Target, general stress protein from Paracoccus: MAEKRDNEDRQELPPAEQRAQFWKRLEGINAGMLGATSDLKLVPMSHTADPDQHALWFITAAGTHLVEQTEGGAQDALYVVAEGSGKLYARIEGKLERSGDQAKLDEIWNTVAASWFEDGKQDPDVRLLKLAISRAEVWTTTGGLGFLYELAKNKLTGAEPDMGEHFFVE

Starting nanobody, numbered sequentially along the chain: QVQLVESGGGLVQPRGSLRLSCAASGFTDDIFFISWYRQAPGKEREMVSTIYLARGRTNYSDSVKGRFTISRDNAKNTVYLHMNSLKPEDTAVYYCNARLNALSPWGQGTQVTVSS

Modelled complex:
């Protein structure tokens, strides 16, 4: 019995499952490159994923470039993730703004952030940024044993290997 | 990328003074704070002093408080460690470290030796 698998017959995952896959993989990734589209000065930033709010959160510090840009209001921003071991490449677009949400800060506060600020989360230099996602272009990939499995299936059955997916999350 | 270069180390007699420099280059607008650390032979690297760049707040370890002063020259992107009343136990390699959100680059270090 040969199971038929090729790109023409494969249904894309339902949008809800695509969103779930995006968030799951993003939660396994520590950092990406964040910047405002006005100057495209992308810098390494560690995110916390918030699927319920369709947003990413960034604990950062007063006096840094993105913080100063967002003091004038929300900024159109880009967050790029390119992580092979996490099997996710994404271009995430949205509005970046400073947030005063203390409950969220309490929820995502961690020992790494605590090591940055002598007075903890009440330190006057702590800043919280929220990227409210408007659109993400996502590529997921197959690697390691999954890649070898697909290649072996191709040689045995003729089915085209499933090398990953490309979709949007809005 | 941020690069850090220390200078100003050397041999000094006890109760003497020395000024270390940490020159930062690259994209320095994202630095939260710069710290001096030191590591004596056989010891763990320890924090000495920190300067927070937004408001210029400073912090010192108990072992150097009152003797060392950290300062910044904004025009040159340079942080200084002014060391006074030096003791043999201050002998170490001194490193500067910058804290950015996802990065924490180190300089290569400068040797300070306080001879008895």
């Amino acid at each position: 019995m040969a199971e038929k698998r090729d790109n023409e017959d494969r249904q894309e995952l339902p949008p809800a499952e695509q969103r779930a896959q995006f968030w799951k993989r993003l939660e396994g990734i520590n950092a990406g490159m964040l910047g405002a589209t006005s100057d495209l000065k992308l810098v390494p930033m560690s995110h916390t994923a918030d699927p319920d709010q369709h947003a990413l959160w960034f604990i950062t510090a007063a006096g840094t470039h993105l913080v100063e840009q967002t003091e004038g209001g929300a900024q159109d921003a880009l967050y790029v993730v390119a992580e092979g071991s996490g099997k996710l490449y994404a271009r995430i677009e949205g509005k970046l703004e400073r947030s005063g949400d203390q409950a969220k800060l309490d929820e995502i506060w961690n020992t790494v952030a605590a090591s940055w600020f002598e007075d903890g989360k009440q330190d006057p230099d702590v800043r919280l940024l929220k990227l409210a996602i408007s659109r993400a272009e996502v590529w997921t990939t197959t690697g390691g044993l999954g890649f070898l499995y697909e290649l072996a299936k191709n040689k045995l059955t003729g089915a085209e290997p499933d090398m990953g997916e490309h979709f949007f999350v809005e | 990328q941020v690069q850090l270069v220390e200078s100003g180390g050397g041999l000094v007699q006890p109760r003497g003074s020395l000024r270390l420099s940490c020159a930062a280059s690259g994209f320095t607008d994202d630095i939260f704070f710069i710290s001096w650390y030191r590591q004596a032979p056989g010891k763990e690297r320890e924090m000495v002093s920190t300067i927070y760049l937004a408001r210029g707040r400073t912090n010192y370890s108990d072992s150097v408080k009152g003797r060392f002063t950290i300062s910044r020259d904004n025009a040159k992107n340079t942080v200084y460690l002014h060391m006074n009343s030096l003791k043999p136990e201050d002998t170490a390699v001194y490193y500067c470290n910058a804290r950015l959100n996802a990065l924490s680059p180190w300089g290569q270090g400068t040797q300070v030796t306080v001879s008895s």

All structures and binding effects described here come from computation rather than measurement.

## Variant 1

What does p.Asn101Asp do in the nanobody's CDR3?

Prediction: It is expected to be a much weaker binder. Asn101 rests on target Met45 and hydrogen-bonds to the backbone of Ser46 and Ile59. With aspartate, the complex cannot be modelled reliably. Losing the amide's hydrogen-bond donor and putting a charge against these strands probably both cost binding.

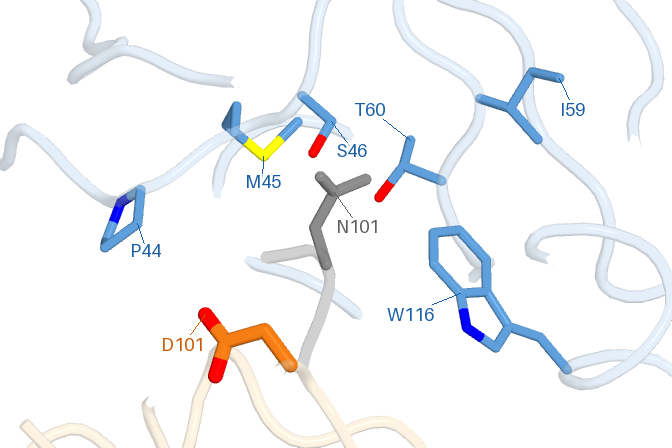
p.Asn101Asp, overlaid on the parent's pose near target Met45, Ser46 and Ile59, with the old side chain gray, the new one orange and target residues blue. Throughout, dashed lines are the polar contacts of just the one model drawn; some don't hold up in repeat predictions, and the text doesn't count them.

## Variant 2

How does p.Asn101His fare?

Prediction: This swap is predicted to diminish binding, and the binder's placement becomes uncertain. Histidine can donate and accept hydrogen bonds, but its rigid ring may not meet the backbone of target Ser46 and Ile59 as asparagine's amide does.

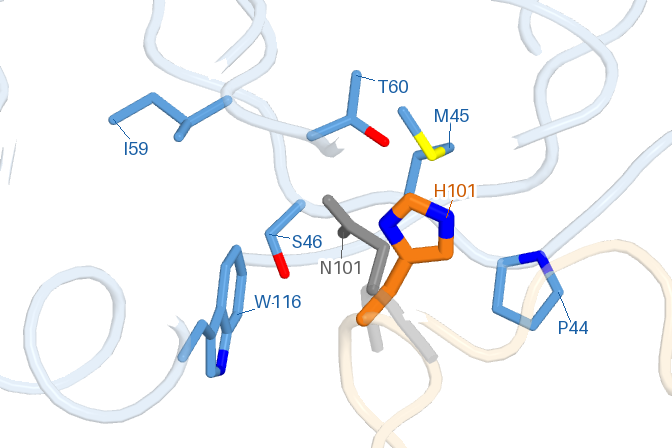
p.Asn101His beside target Met45, Ser46 and Ile59.

## Variant 3

What follows from p.Arg57Tyr in CDR2?

Prediction: A far weaker binder is expected. Arg57 forms salt bridges with the target's acidic loop residues Glu118, Asp123 and Asp125. Uncharged tyrosine cannot replace them, which likely explains why no dependable binding arrangement emerges.

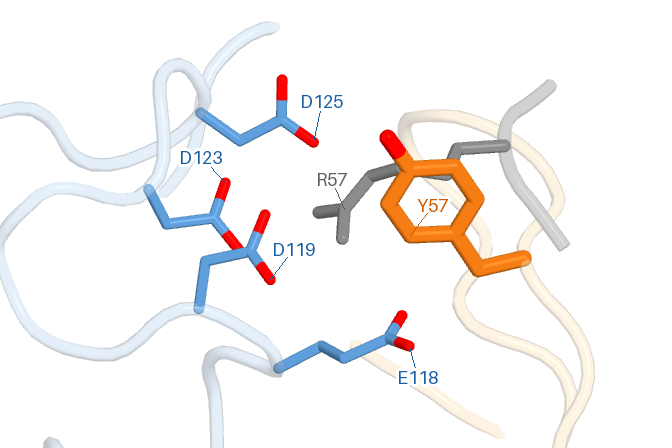
p.Arg57Tyr with target Glu118, Asp119, Asp123 and Asp125.

## Variant 4

What is the combined effect of p.Tyr52Phe/p.Arg99Trp/p.Ala102Asn?

Prediction: Together they are predicted to diminish binding sharply. In the parent sequence, Tyr52 hydrogen-bonds to the backbone of target Trp116, Arg99 lies against that tryptophan, and Ala102 touches Pro44 and Met45. The swaps remove a hydroxyl and add bulk at both CDR3 positions. The resulting model is too uncertain to read, and no single swap can be blamed.

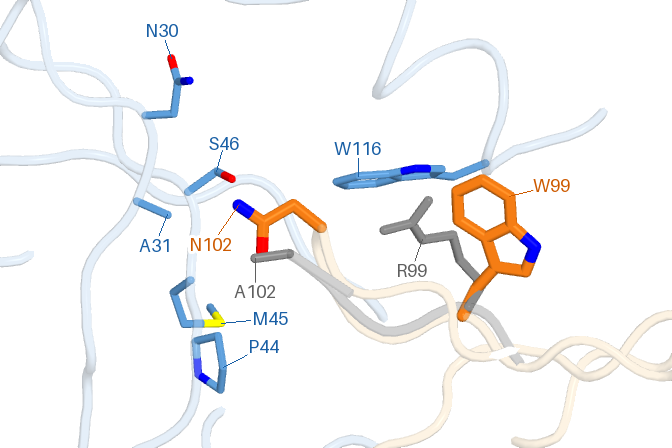
p.Arg99Trp/p.Ala102Asn, overlaid on the parent's pose near target Pro44, Met45 and Trp116.

## Variant 5

How does p.Asp29Ser/p.Asp30Glu/p.Ala102Gly compare with the parent sequence?

Prediction: It is expected to be a much weaker binder, with no trustworthy docking position. In the parent's CDR1, Asp29 grazes target Gly63, Thr64 and His65, while Asp30 sits against Val43. Glycine at 102 removes the methyl group facing target Pro44 and Met45 and may loosen CDR3, but the swaps' effects cannot be separated.

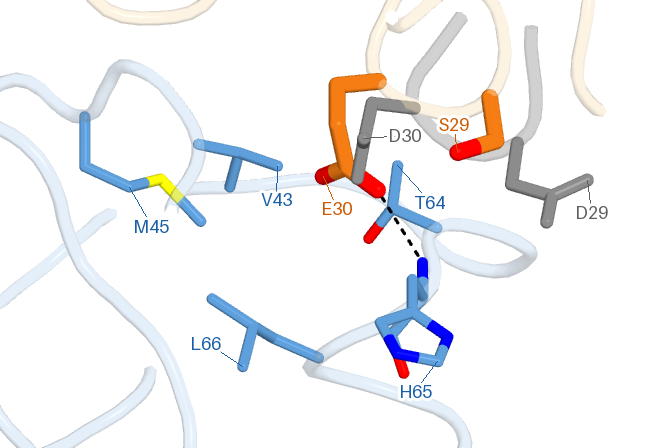
p.Asp29Ser/p.Asp30Glu near target Val43, Thr64, His65 and Leu66.

## Variant 6

What happens with p.Asp29Glu?

Prediction: Binding is expected to stay about the same. Whereas aspartate only skims the target, the longer glutamate reaches Lys41 and forms a salt bridge. Binder Arg57 also trades target Glu118 for Asp119. Exposed salt bridges compete with water, which may be why the new one adds so little. The swap is not kept.

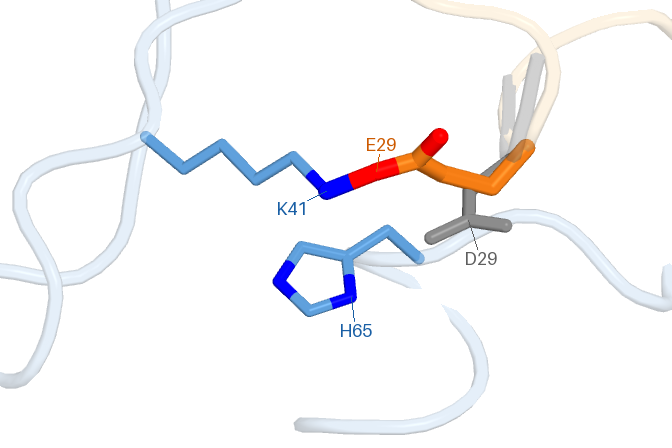
p.Asp29Glu with target Lys41 and His65.

## Variant 7

Does p.Ser104Asn in CDR3 alter binding?

Prediction: No appreciable change is predicted. Neither side chain makes lasting contact with the target, so exchanging these small polar residues plausibly matters little. Binder Arg57 again shifts from target Glu118 to Asp119. The parent sequence stays unchanged.

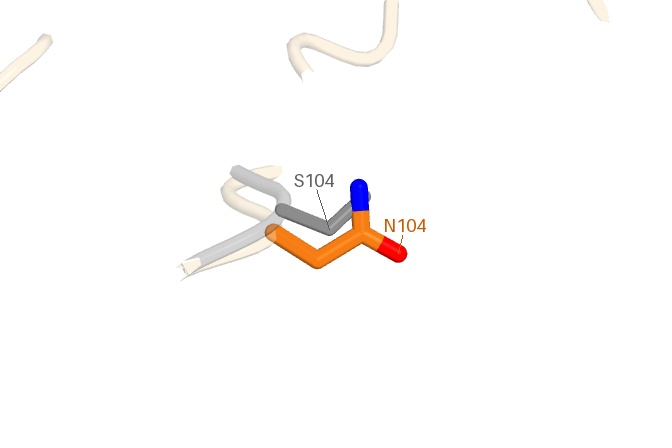
p.Ser104Asn, with no target residue close enough to be drawn.

## Variant 8

What is the effect of p.Asn101Gln?

Prediction: This variant is expected to be a stronger binder. Glutamine preserves the hydrogen bonds to the backbone of target Ser46 and Ile59 and the contact with Met45, and now also nestles against Ser46, Thr60 and Trp116. Its extra methylene seems to fill the site better while retaining the neutral amide. Elsewhere, binder Arg57 gains a salt bridge to Asp119. Gln101 joins the parent sequence.

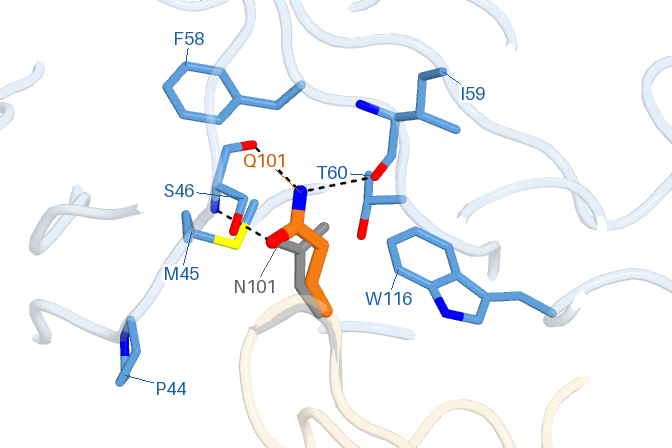
p.Asn101Gln among target Met45, Ser46, Ile59, Thr60 and Trp116.

## Variant 9

How does the nanobody respond to p.Phe33Ala in CDR1?

Prediction: The swap is predicted to diminish binding greatly. Phe33 leans on target Trp116, whereas alanine makes no persistent contact. The interface also shifts: among other changes, binder Gln101 loses its hydrogen bond to Ser46, and Phe32 leaves Thr60 and gains Phe117. New hydrogen bonds to target His65 and Glu118 do not compensate. The ring at 33 probably both covers Trp116 and steadies neighbouring contacts.

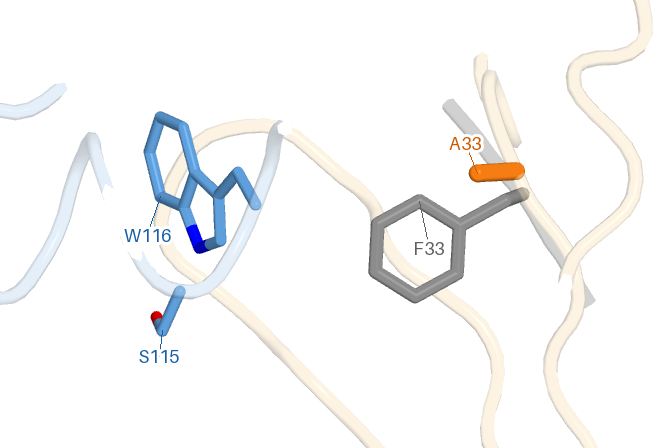
p.Phe33Ala beside target Ser115 and Trp116.

## Variant 10

What does p.Gln101Val bring?

Prediction: A much weaker binder is expected, and its position on the target is unresolved. Valine's short, branched side chain cannot hydrogen-bond to target Ser46 and Ile59, and probably falls short of the space glutamine fills near Thr60 and Trp116.

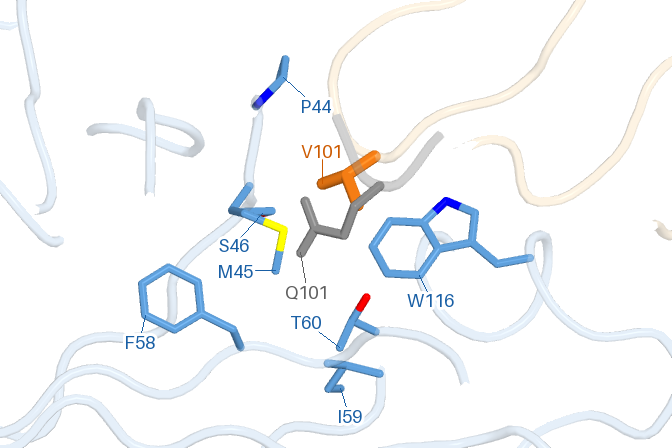
p.Gln101Val near target Ser46, Ile59, Thr60 and Trp116.

## Variant 11

Where does p.Arg55Tyr in CDR2 leave binding?

Prediction: It is expected to be a weaker binder. Arg55 forms salt bridges with target Asp123 and Asp125 and touches Pro124. Tyrosine instead lies against Ala62 and Asp125 and hydrogen-bonds to Arg127. Binder Arg57 also loses Asp119, while Phe32 gains Phe117. The new contacts seem a poor exchange for a positive charge beside this acidic loop.

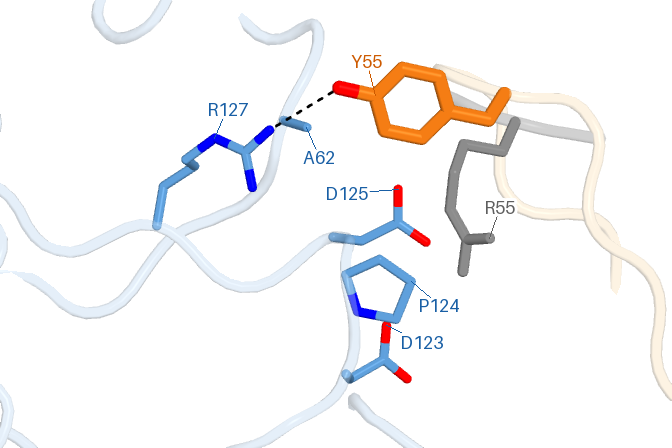
p.Arg55Tyr with target Ala62, Asp123, Pro124, Asp125 and Arg127.

## Variant 12

What comes of p.Asp29Gly/p.Phe32His/p.Phe33Tyr, all in CDR1?

Prediction: The set is predicted to diminish binding severely, leaving no reliable model of the complex. In the parent sequence, Asp29 shares a backbone hydrogen bond with target His65, Phe32 fits against Thr60, Ala61, Thr64 and Trp116, and Phe33 also meets Trp116. A more flexible loop and more polar rings could each do harm, but none is tested alone.

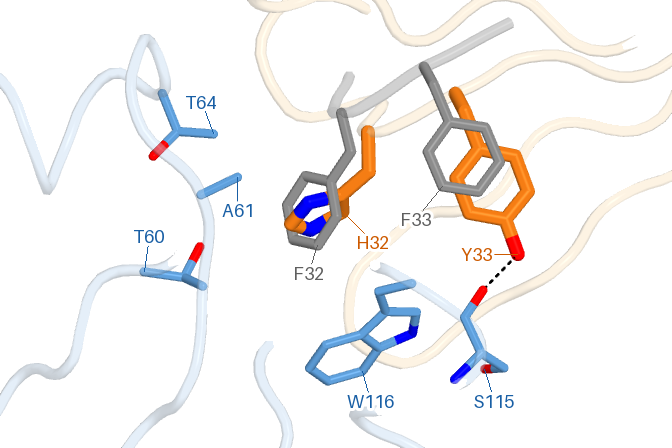
p.Phe32His/p.Phe33Tyr near target Thr60, Ala61, Thr64 and Trp116.

## Variant 13

How does p.Arg57Lys perform?

Prediction: This swap is predicted to boost binding. In the current parent, Arg57 pairs with target Asp119 and Asp123. Lysine instead lies along Glu118 and forms a salt bridge with it. Binder Phe27 gains contact with Val43, while Arg55 loses Pro124. Unlike tyrosine, lysine retains the charge this loop seems to need, though the contacts do not clearly explain its advantage over arginine. Lys57 is carried forward.

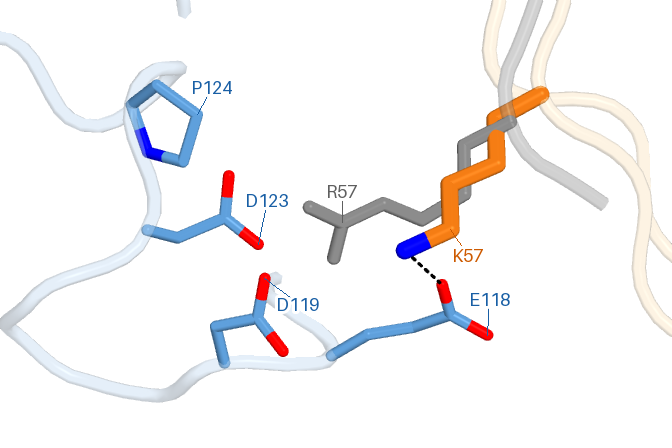
p.Arg57Lys with target Glu118, Asp119 and Asp123.

## Variant 14

What results from p.Phe27Met/p.Asp30Glu/p.Leu103Phe?

Prediction: A stronger binder is expected. In CDR1, Met27 keeps phenylalanine's contact with target Val43 and adds Pro44. Glu30 also stays on Val43, but now touches His65 and hydrogen-bonds to the backbone of His65 and Leu66. Binder Asp29 settles against His65 too, and in CDR3 Phe103 covers Pro44 as leucine did.

Glutamate's longer reach and methionine's flexibility plausibly improve the fit, but no swap can take the credit alone. Glu30 also appears in variant 5, with different partners and the opposite outcome. All three swaps enter the parent sequence.

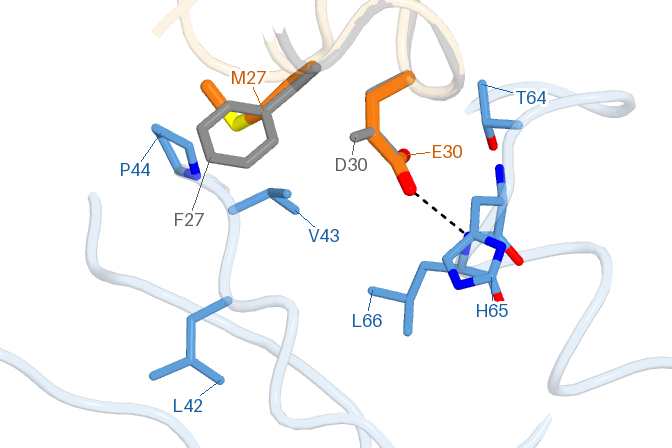
p.Phe27Met/p.Asp30Glu near target Val43, Pro44, His65 and Leu66.

## Variant 15

What does p.Arg99Ala do in CDR3?

Prediction: It is predicted to diminish binding substantially. Arg99 lies against target Trp116, and alanine holds no stable contact with the target. Arginine's long chain and flat, charged tip suit an aromatic surface, so losing that pairing is the likely cause.

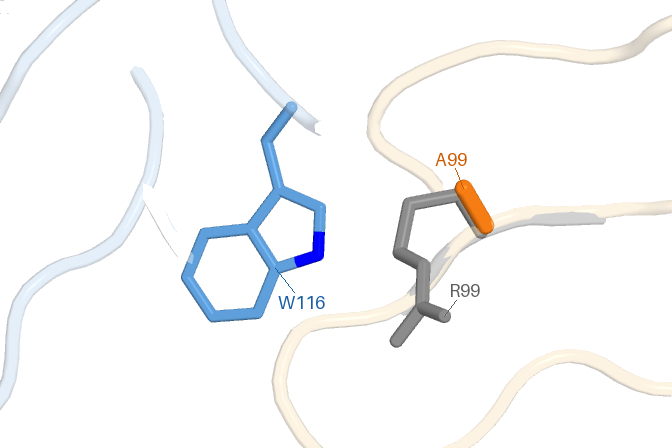
p.Arg99Ala beside target Trp116.

## Variant 16

How does p.Gln101Met compare with the parent sequence?

Prediction: It is expected to be a far weaker binder, with no well-defined bound position. Methionine is about as long as glutamine but lacks the amide that hydrogen-bonds to target Ser46 and Ile59. Filling the space is apparently not enough.

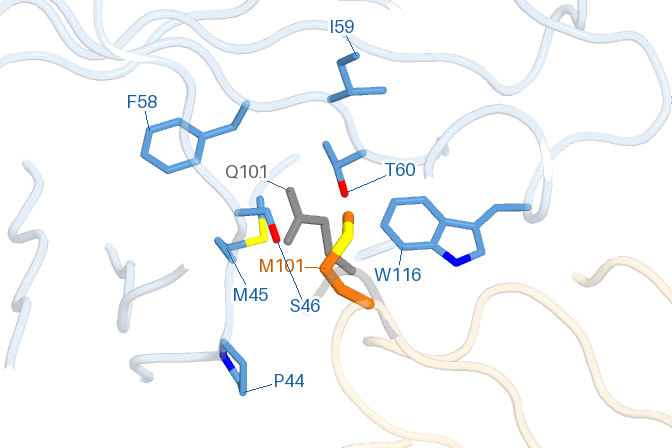
p.Gln101Met near target Met45, Ser46, Ile59 and Trp116.

## Variant 17

What is the outcome of p.Met27Phe/p.Phe32Leu/p.Gln101Glu?

Prediction: These swaps are predicted to diminish binding steeply, and the modelled complex is unreliable. They replace the methionine on target Val43 and Pro44, remove the ring beside Thr60 and Trp116, and turn the amide facing Ser46 and Ile59 into an acid. The last change echoes p.Asn101Asp and is a plausible culprit, but it is not isolated here.

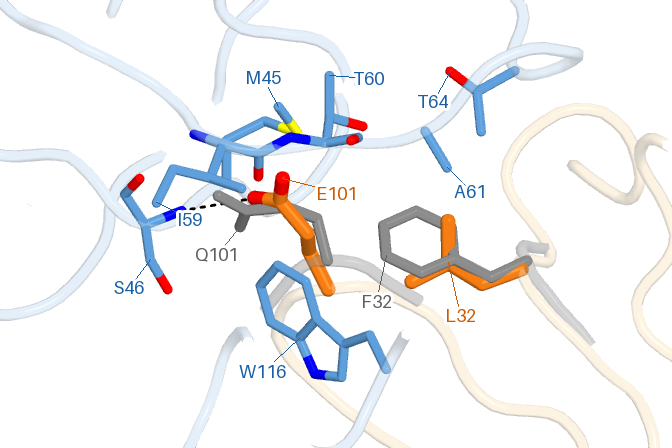
p.Phe32Leu/p.Gln101Glu near target Ser46, Ile59, Thr60 and Trp116.

## The resulting design

The best design overall is variant 14, carrying p.Phe27Met/p.Asp30Glu/p.Arg57Lys/p.Asn101Gln/p.Leu103Phe. It is expected to be a much stronger binder than the starting nanobody, and its interface is modelled with confidence.

Its sequence: QVQLVESGGGLVQPRGSLRLSCAASGMTDEIFFISWYRQAPGKEREMVSTIYLARGKTNYSDSVKGRFTISRDNAKNTVYLHMNSLKPEDTAVYYCNARLQAFSPWGQGTQVTVSS

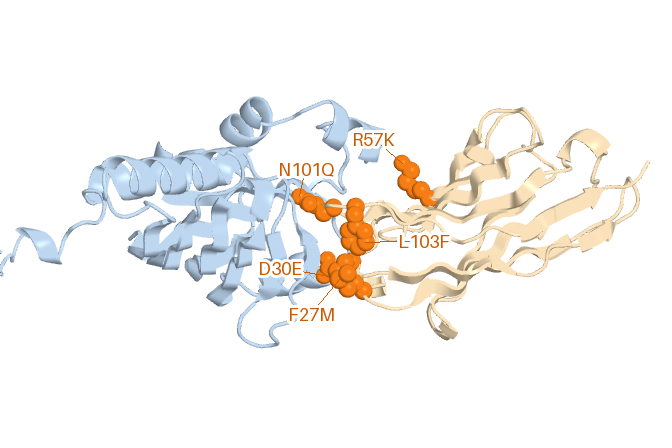
The whole final complex, with the target pale blue, the binder pale orange and side chains that differ from the start shown as orange spheres.

## What the target favors

The predictions favor a neutral amide at binder position 101, preferably glutamine, hydrogen-bonded to the backbone of target Ser46 and Ile59. Aspartate, histidine, valine and methionine are all disfavored there.

Around target Trp116, they favor large side chains: Phe33 and Arg99 should not be trimmed to alanine. Phe32 shares this surface, though it is only ever changed alongside other residues.

Facing the target's acidic loop, from Glu118 to Asp125, they favor positive charges, with arginine at 55 and lysine at 57. Tyrosine is best avoided at both.

Along target Val43, Pro44, His65 and Leu66, they favor Met27, Glu30 and Phe103 as a set, combining nonpolar contact with hydrogen bonds to the target's backbone. Conservative swaps at binder positions 29 and 104 offer little predicted gain.